# Editing an antibody Fv against the ribonuclease P protein component

The target is the ribonuclease P protein component from Geobacteraceae: MTSSNFPKAERLLRRPEFLQFNEGASKLHTQYFLVLLKPNEGTGTRVGFTVSKKVGNAVVRNSIKRRLREFYRQNKSLFISADINIVAKKGADVLDFHQISTELAAAFGRLRKKYA

The starting Fv, numbered sequentially along each chain, is: VH: EVQLQESGPSLVKPSQTLSLTCSVTGDFVTLHRWSWIRKFPGNKLEYMGYIGFAGVTKYHPSLKSRISITRDTSKNQYYLQLNSVTTEDTATYYCARNTYEYWGQGTSVTVSS VL: DIVLTQSPATLSVTPGDSVSLSCRASQSVDQLFHWYQQKSHESPRLLIKYASYLESGIPSRFSGSGSGTDFTLSINSVETEDFGMYFCQQDLRGSVTFGGGTKLEIK

The predicted pose of the binder on its target:
Amino acid sequence: MTSSNFPKAERLLRRPEFLQFNEGASKLHTQYFLVLLKPNEGTGTRVGFTVSKKVGNAVVRNSIKRRLREFYRQNKSLFISADINIVAKKGADVLDFHQISTELAAAFGRLRKKYA
Amino acid sequence: EVQLQESGPSLVKPSQTLSLTCSVTGDFVTLHRWSWIRKFPGNKLEYMGYIGFAGVTKYHPSLKSRISITRDTSKNQYYLQLNSVTTEDTATYYCARNTYEYWGQGTSVTVSS
Amino acid sequence: DIVLTQSPATLSVTPGDSVSLSCRASQSVDQLFHWYQQKSHESPRLLIKYASYLESGIPSRFSGSGSGTDFTLSINSVETEDFGMYFCQQDLRGSVTFGGGTKLEIK
Repeated sequence: MTSSNFPKAERLLRRPEFLQFNEGASKLHTQYFLVLLKPNEGTGTRVGFTVSKKVGNAVVRNSIKRRLREFYRQNKSLFISADINIVAKKGADVLDFHQISTELAAAFGRLRKKYA
Repeated sequence: EVQLQESGPSLVKPSQTLSLTCSVTGDFVTLHRWSWIRKFPGNKLEYMGYIGFAGVTKYHPSLKSRISITRDTSKNQYYLQLNSVTTEDTATYYCARNTYEYWGQGTSVTVSS
Repeated sequence: DIVLTQSPATLSVTPGDSVSLSCRASQSVDQLFHWYQQKSHESPRLLIKYASYLESGIPSRFSGSGSGTDFTLSINSVETEDFGMYFCQQDLRGSVTFGGGTKLEIK
């Protein structure tokens, strides 16, 4: 296991946890992603990933989720202690891990500056 | 690296308000859950409460009527106010981030007439 | 409140012994459960988070297991620097509580 694990406690897993972002979420758009934030009551950072069916079939969507999970594992220090949903938009399937990481790291840099 | 440091009085009289400061370096008080925890004589730990992202606070129910946790983002500090103290509030007070990895050194507070 | 009951209250051992410390929660806390060490005149130190994840810089002789209500901290071959207090802690939805502690002392 890497020192940068992704324990269940840091995950959004259930449908109500994703539906909370439909109202009152802070939003940041990038070319291929939408980052949504909401305060939470307990567990520092919890992160979830949404990949639209417009992005591709199940194999493609699972590949994108795998890369997003790896981005989180490697970049936990960039994250805010909130509930966060990272939404992949149409076109995200063409990105490799480095391109995803560059785009999202810049996004989280802007979010941290906004709330600092 | 993240560092936390408590400061405030070591002696407070009964019925007064205890006010403590946690100074934070290496991180921002706006981005995480920032907690106050105390240890009583006899080694019992009590979680007092936190202030977190977007200023959300949560307090231990037994303290809810007397406690306030606030912050000053320009100084990167957060604060504990505990009103109407009694000798039962004598403890070592700690500030901590997310209750997991970073703690201050602690500050000993005695409540005595 | 979720009550955490630690046992035993005191554990006397010789360096080199292997030991297990128990913590039982009054209701399920899933894996939102952590272990701390506190030596005299020091701040608590995080050992294990989320029941089983060893914190960076903590010796591998420490390990944690359990989920739900029953949790164990194990120390394989106790060293002299390991003596002190051990606390469990749960963090279910920010309603944090601590156990009463186990004192690990030299026999």

All structures and binding effects here come from computation, not measurement.

## Heavy-chain L31Q

Does heavy-chain L31Q strengthen the binder's hold on the target? No, predicted binding gets much weaker. Leu31 nestles against target Ile80, Arg112 and Tyr115, with a backbone-to-backbone hydrogen bond to Ser81. The variant yields no reliable pose, so we can only infer that polar glutamine suits this largely nonpolar patch poorly.

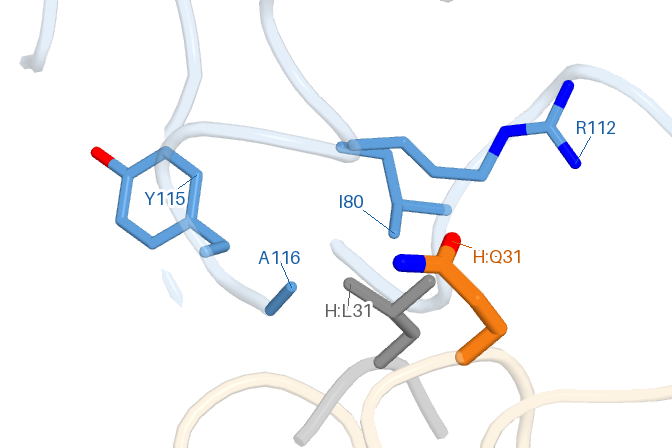
Heavy-chain L31Q, with the old side chain gray, the new one orange, and target Ile80, Arg112 and Tyr115 blue. Each close-up shows one of several predicted models, with close polar atoms joined by dashes; some don't hold up in repeat predictions, and the text doesn't count them.

## Heavy-chain N98L

Would heavy-chain N98L count as affinity maturation? No, it erodes predicted affinity. In CDR-H3, Asn98 only grazes target Ser81, and leucine finds no lasting partner. Contact with target Tyr115 shifts from heavy-chain Leu31 to Thr30, so the cost may be indirect.

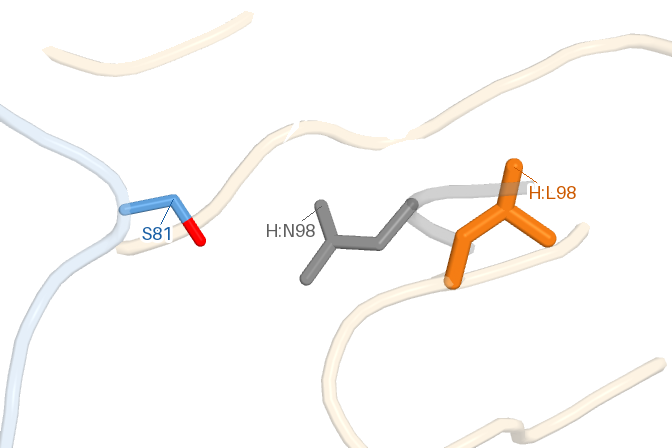
Heavy-chain N98L beside target Ser81.

## Heavy-chain F53V and light-chain R93Q

Is heavy-chain F53V with light-chain R93Q affinity-enhancing, affinity-reducing or neutral? Affinity-reducing, as modelled. Heavy-chain Phe53 spans target Pro39, Ile80, Ala82 and Tyr115, whereas valine reaches only Tyr115. The light-chain edit removes a glancing contact with target Glu41. Losing the ring seems the likelier cause, but this variant cannot separate the edits.

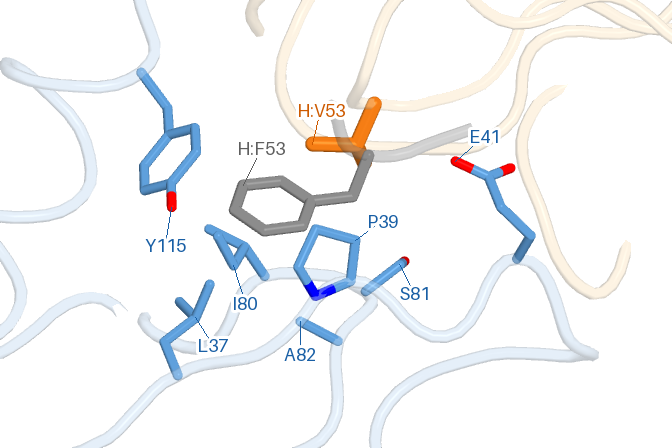
Heavy-chain F53V among target Pro39, Ile80, Ala82 and Tyr115.

## Light-chain Y50I

True or false: light-chain Y50I favors binding? False; it is predicted to disfavor binding strongly. In CDR-L2, Tyr50 lies along target Pro7, Ala9 and Glu10 and hydrogen-bonds to Glu10. Isoleucine has neither ring nor hydroxyl, a plausible explanation, though there is no dependable pose to inspect.

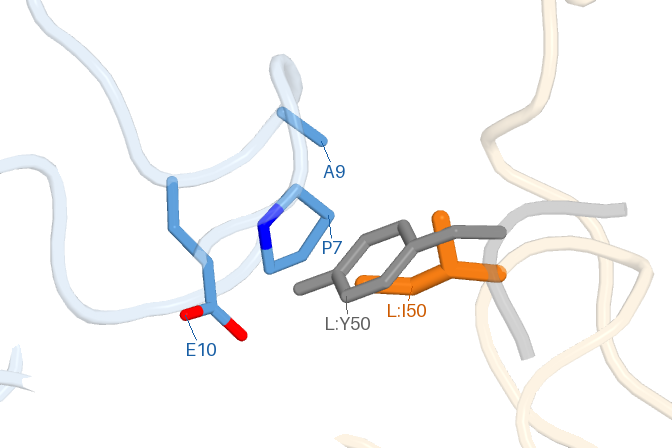
Light-chain Y50I with target Pro7, Ala9 and Glu10.

## Heavy-chain H32R

Is the heavy-chain H32R variant a tighter or a looser binder? Tighter, by prediction, and it becomes the parent sequence. In CDR-H1, His32 hydrogen-bonds to target Ser81; arginine instead reaches the backbone of Ser77 and Phe79. Its long side chain is a good donor to carbonyls, which apparently outweighs the like charge of nearby target Arg112.

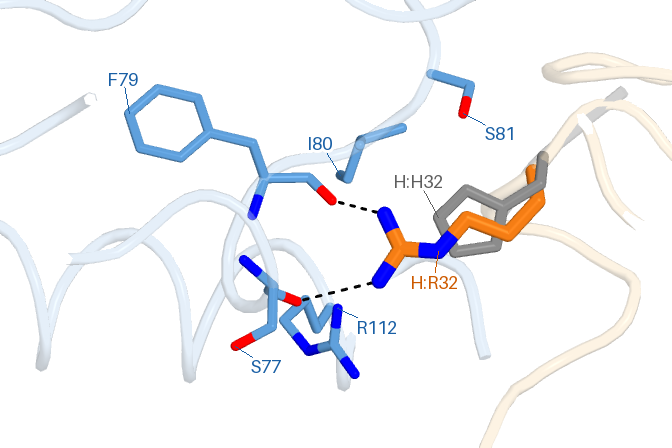
Heavy-chain H32R with target Ser77, Phe79, Ser81 and Arg112.

## Heavy-chain R32Q

Does heavy-chain R32Q strengthen binding? No, computed binding weakens. Glutamine keeps the bond to target Phe79 and engages Ser81, but gives up Ser77. A salt bridge from heavy-chain Lys58 to target Glu41 also disappears. The new bonds seem not to repay these losses.

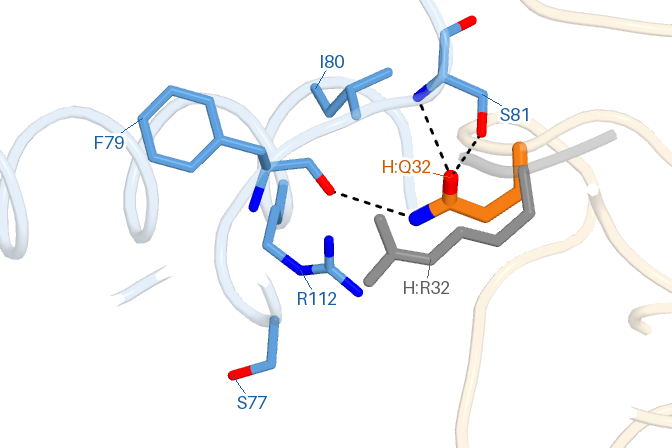
Heavy-chain R32Q near target Ser77, Phe79 and Ser81.

## Heavy-chain T30Y

Would heavy-chain T30Y mature affinity? No, predicted affinity falls sharply. Thr30 hydrogen-bonds to the backbone of target Tyr115; tyrosine trades that bond for contact with Arg112, Tyr115 and Ala116. Meanwhile, heavy-chain Phe28 loses target Ala116, and heavy-chain Leu31 loses target Tyr115. The bulky ring probably displaces its CDR-H1 neighbors.

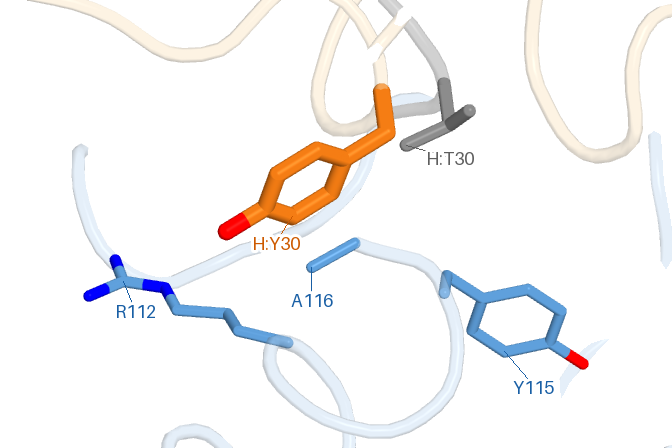
Heavy-chain T30Y with target Arg112, Tyr115 and Ala116.

## Heavy-chain L31F

How should we classify heavy-chain L31F: enhancing, reducing or neutral? It reduces expected affinity. Phenylalanine keeps leucine's partners and adds target Ala116, but heavy-chain Phe28 loses that same residue. Heavy-chain Phe53 and Ala54 also let go of target Lys38 and Pro39, respectively. Extra bulk appears to disturb the surrounding fit.

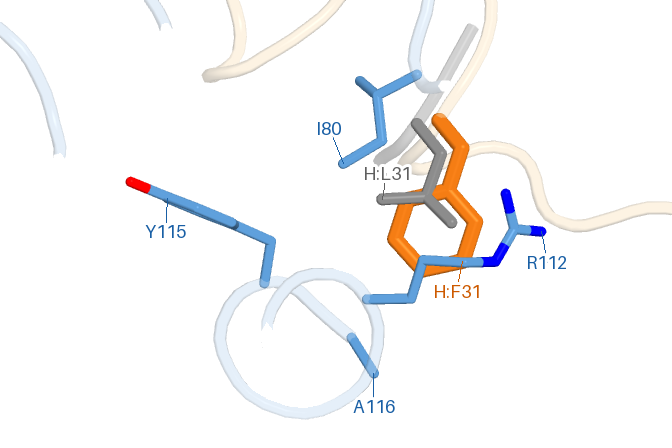
Heavy-chain L31F among target Ile80, Arg112, Tyr115 and Ala116.

## Heavy-chain F53M

True or false: heavy-chain F53M favors binding relative to the parent sequence? False; predicted binding is far weaker. Methionine retains target Ile80 and Tyr115 and picks up Leu37, but loses Lys38, Pro39 and Ala82. The salt bridge between heavy-chain Lys58 and target Glu41 goes too. A flexible hydrophobic chain seems a poor substitute for a broad, flat ring.

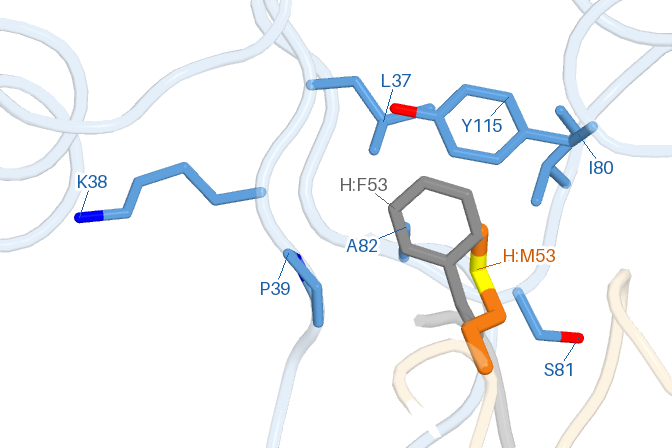
Heavy-chain F53M with target Leu37, Pro39, Ile80 and Tyr115.

## Heavy-chain R33T

Does heavy-chain R33T make a tighter or a looser binder? Tighter, as computed, so the edit joins H32R in the parent sequence. Arg33 hydrogen-bonds to the backbone of target Gly42; threonine bonds to the backbone of Thr43 and rests against that residue. Heavy-chain Asn98 and light-chain Asp91 also engage target Thr43. The smaller side chain may let this target loop settle closer, even though heavy-chain Lys58 loses its salt bridge.

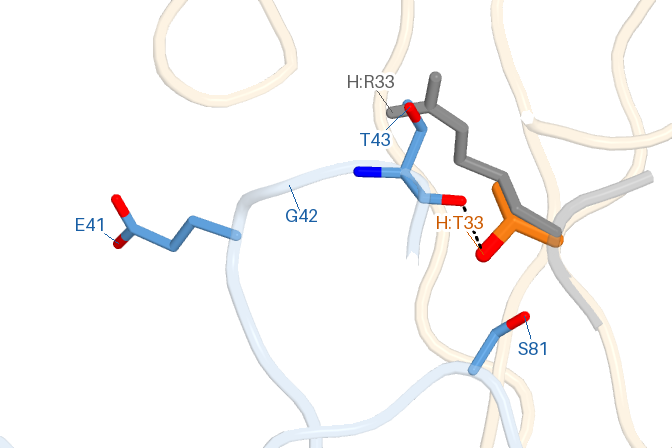
Heavy-chain R33T beside target Glu41, Gly42 and Thr43.

## Heavy-chain R32K

Does heavy-chain R32K improve the binder's grip? No, modelled binding gets weaker. Lysine keeps the positive charge and the bond to target Phe79's backbone, but misses Ser77. This suggests that arginine's branched tip offers something that charge alone cannot.

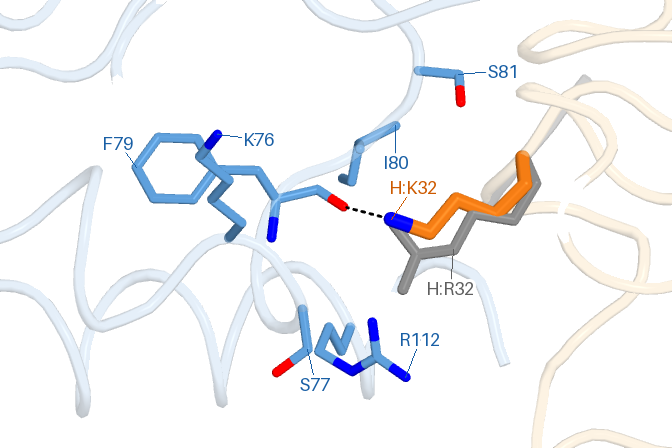
Heavy-chain R32K with target Ser77, Phe79 and Arg112.

## Light-chain Y50N and Y53Q

Would light-chain Y50N with Y53Q be an affinity-maturing change? No, the pair erodes predicted affinity. Tyr50 covers target Pro7, Ala9 and Glu10, while Tyr53 covers target Asn5 and Pro7. Their replacements merely brush Ala9 and Pro7, and the hydrogen bond to Glu10 is gone. Lost aromatic surface is a likely cause, though neither edit is tested alone.

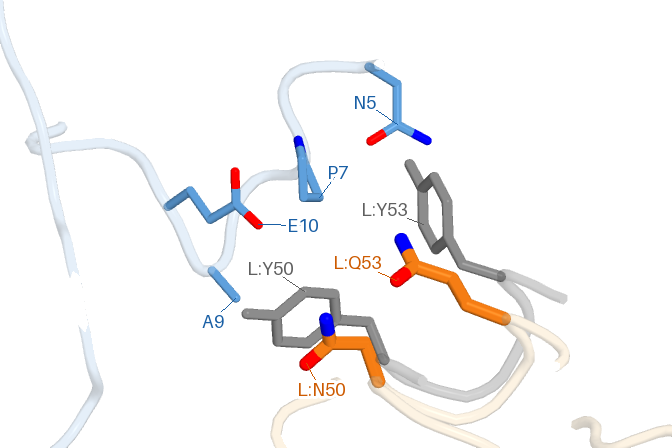
Light-chain Y50N and Y53Q with target Asn5, Pro7, Ala9 and Glu10.

## Heavy-chain L31Y

Is heavy-chain L31Y enhancing, reducing or neutral? Affinity-reducing, by prediction. Tyrosine keeps target Ile80, Ser81 and Arg112 and adds a hydrogen bond to Arg112's backbone, but loses Tyr115. As with phenylalanine, a ring seems to fit less well here than leucine.

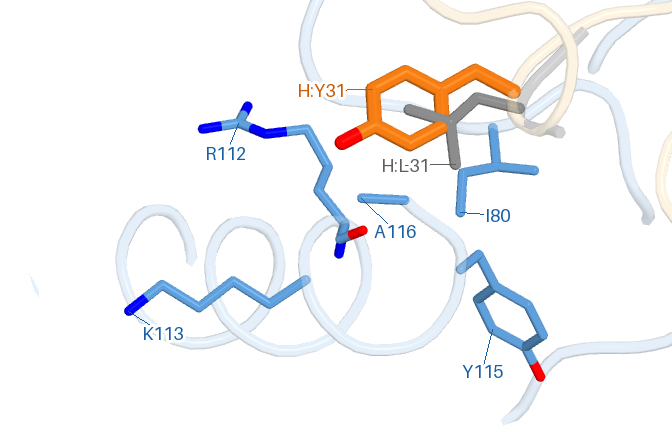
Heavy-chain L31Y near target Ile80, Arg112 and Tyr115.

## Light-chain Y53P

True or false: light-chain Y53P favors binding? False; predicted binding is about the same, and the parent sequence stays. Tyr53 leans on target Asn5 and Pro7, whereas proline makes no persistent contact. Those contacts look dispensable, hinting that Tyr50 matters more in this light-chain loop.

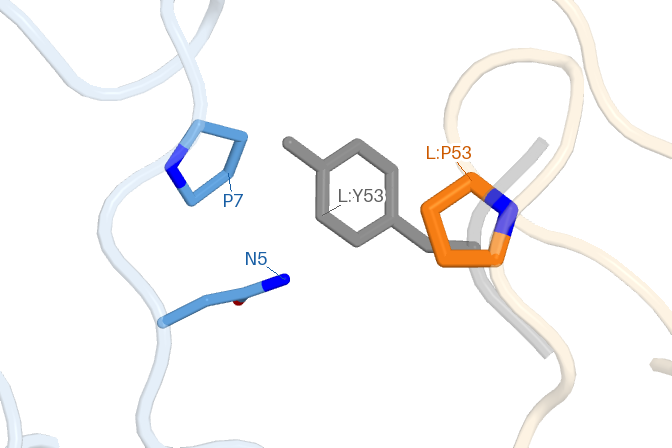
Light-chain Y53P beside target Asn5 and Pro7.

## Heavy-chain R32F

Is the heavy-chain R32F variant tighter or looser than the parent sequence? Looser, as modelled. Phenylalanine cannot reproduce arginine's hydrogen bonds to target Ser77 and Phe79, and only skims Phe79, Ile80, Ser81 and Arg112. Light-chain Gly94 also loses its backbone bond to target Glu41. This position appears to need a donor more than bulk.

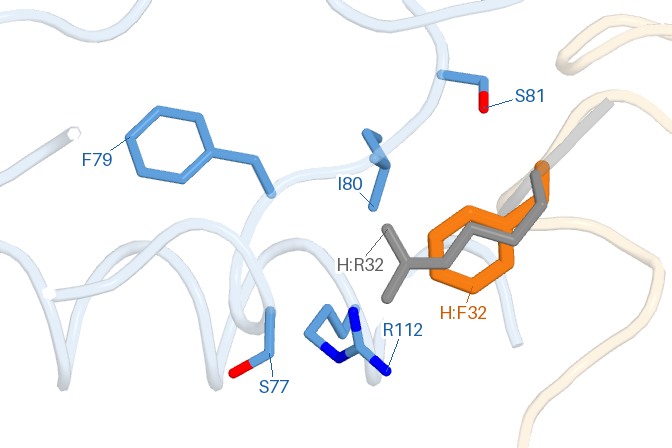
Heavy-chain R32F with target Ser77, Phe79, Ile80 and Ser81.

## Heavy-chain A54L and T99P

Do heavy-chain A54L and T99P together strengthen binding? Yes, predicted binding strengthens, and both are kept. In CDR-H2, Ala54 hardly reaches target Pro39, while leucine sits against Pro39 and Tyr115. In CDR-H3, Thr99 has no stable partner, and proline just grazes target Gly44.

Contacts elsewhere shift: the heavy chain gains packing with target Glu41, Gly42 and Ala116 but loses it with Thr43, and light-chain Tyr50 loses its hydrogen bond to target Glu10. Leucine may extend the hydrophobic patch and proline may stiffen its loop, but neither can be credited alone.

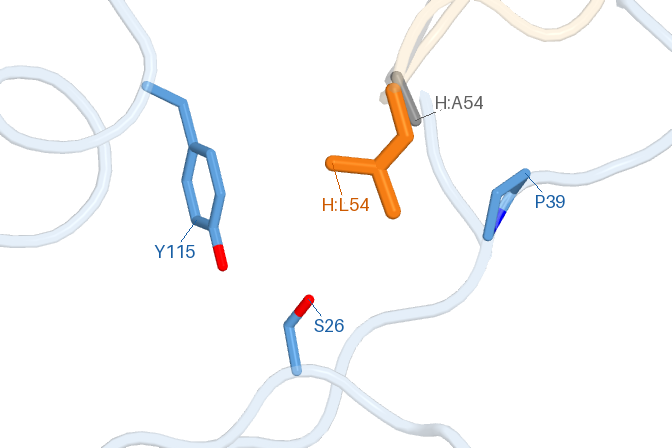
Heavy-chain A54L with target Ser26, Pro39 and Tyr115.

## The final design

The best design carries heavy-chain H32R, R33T, A54L and T99P. It is predicted to bind far better than the start, with a confidently modelled interface.

Its sequence is: VH: EVQLQESGPSLVKPSQTLSLTCSVTGDFVTLRTWSWIRKFPGNKLEYMGYIGFLGVTKYHPSLKSRISITRDTSKNQYYLQLNSVTTEDTATYYCARNPYEYWGQGTSVTVSS VL: DIVLTQSPATLSVTPGDSVSLSCRASQSVDQLFHWYQQKSHESPRLLIKYASYLESGIPSRFSGSGSGTDFTLSINSVETEDFGMYFCQQDLRGSVTFGGGTKLEIK

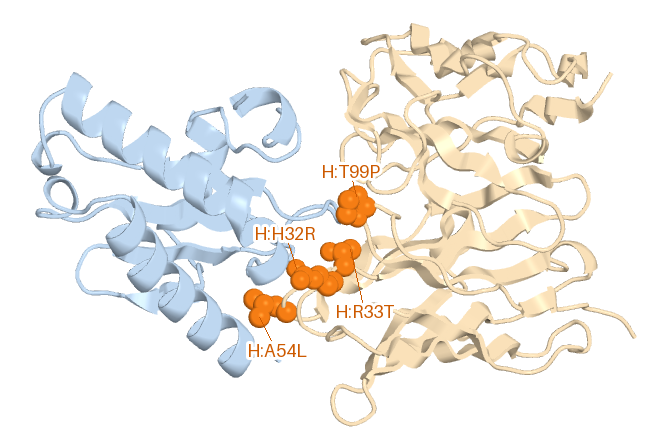
The final complex, with the target pale blue, the binder pale orange, and side chains that differ from the start as orange spheres.

So what does this target want? The predictions favor well-fitted hydrophobic side chains against target Pro39, Ile80 and Tyr115: leucine at heavy-chain 31 and phenylalanine at 53, along with leucine at 54, tested only together with proline at 99.

Around that patch, they favor side chains suited to the target's exposed backbone: threonine at heavy-chain 30 for target Tyr115, arginine at heavy-chain 32 for target Ser77 and Phe79, and a compact threonine at heavy-chain 33 beside target Gly42 and Thr43. On the light chain, they favor tyrosine at 50 against target Pro7, Ala9 and Glu10, while position 53 tolerates proline.

On the heavy chain, the predictions argue against rings at 30 or 31, glutamine at 31, shorter donors or phenylalanine at 32, giving up the ring at 53, and leucine at 98. Above all, they caution against gaining a contact at a neighbor's expense.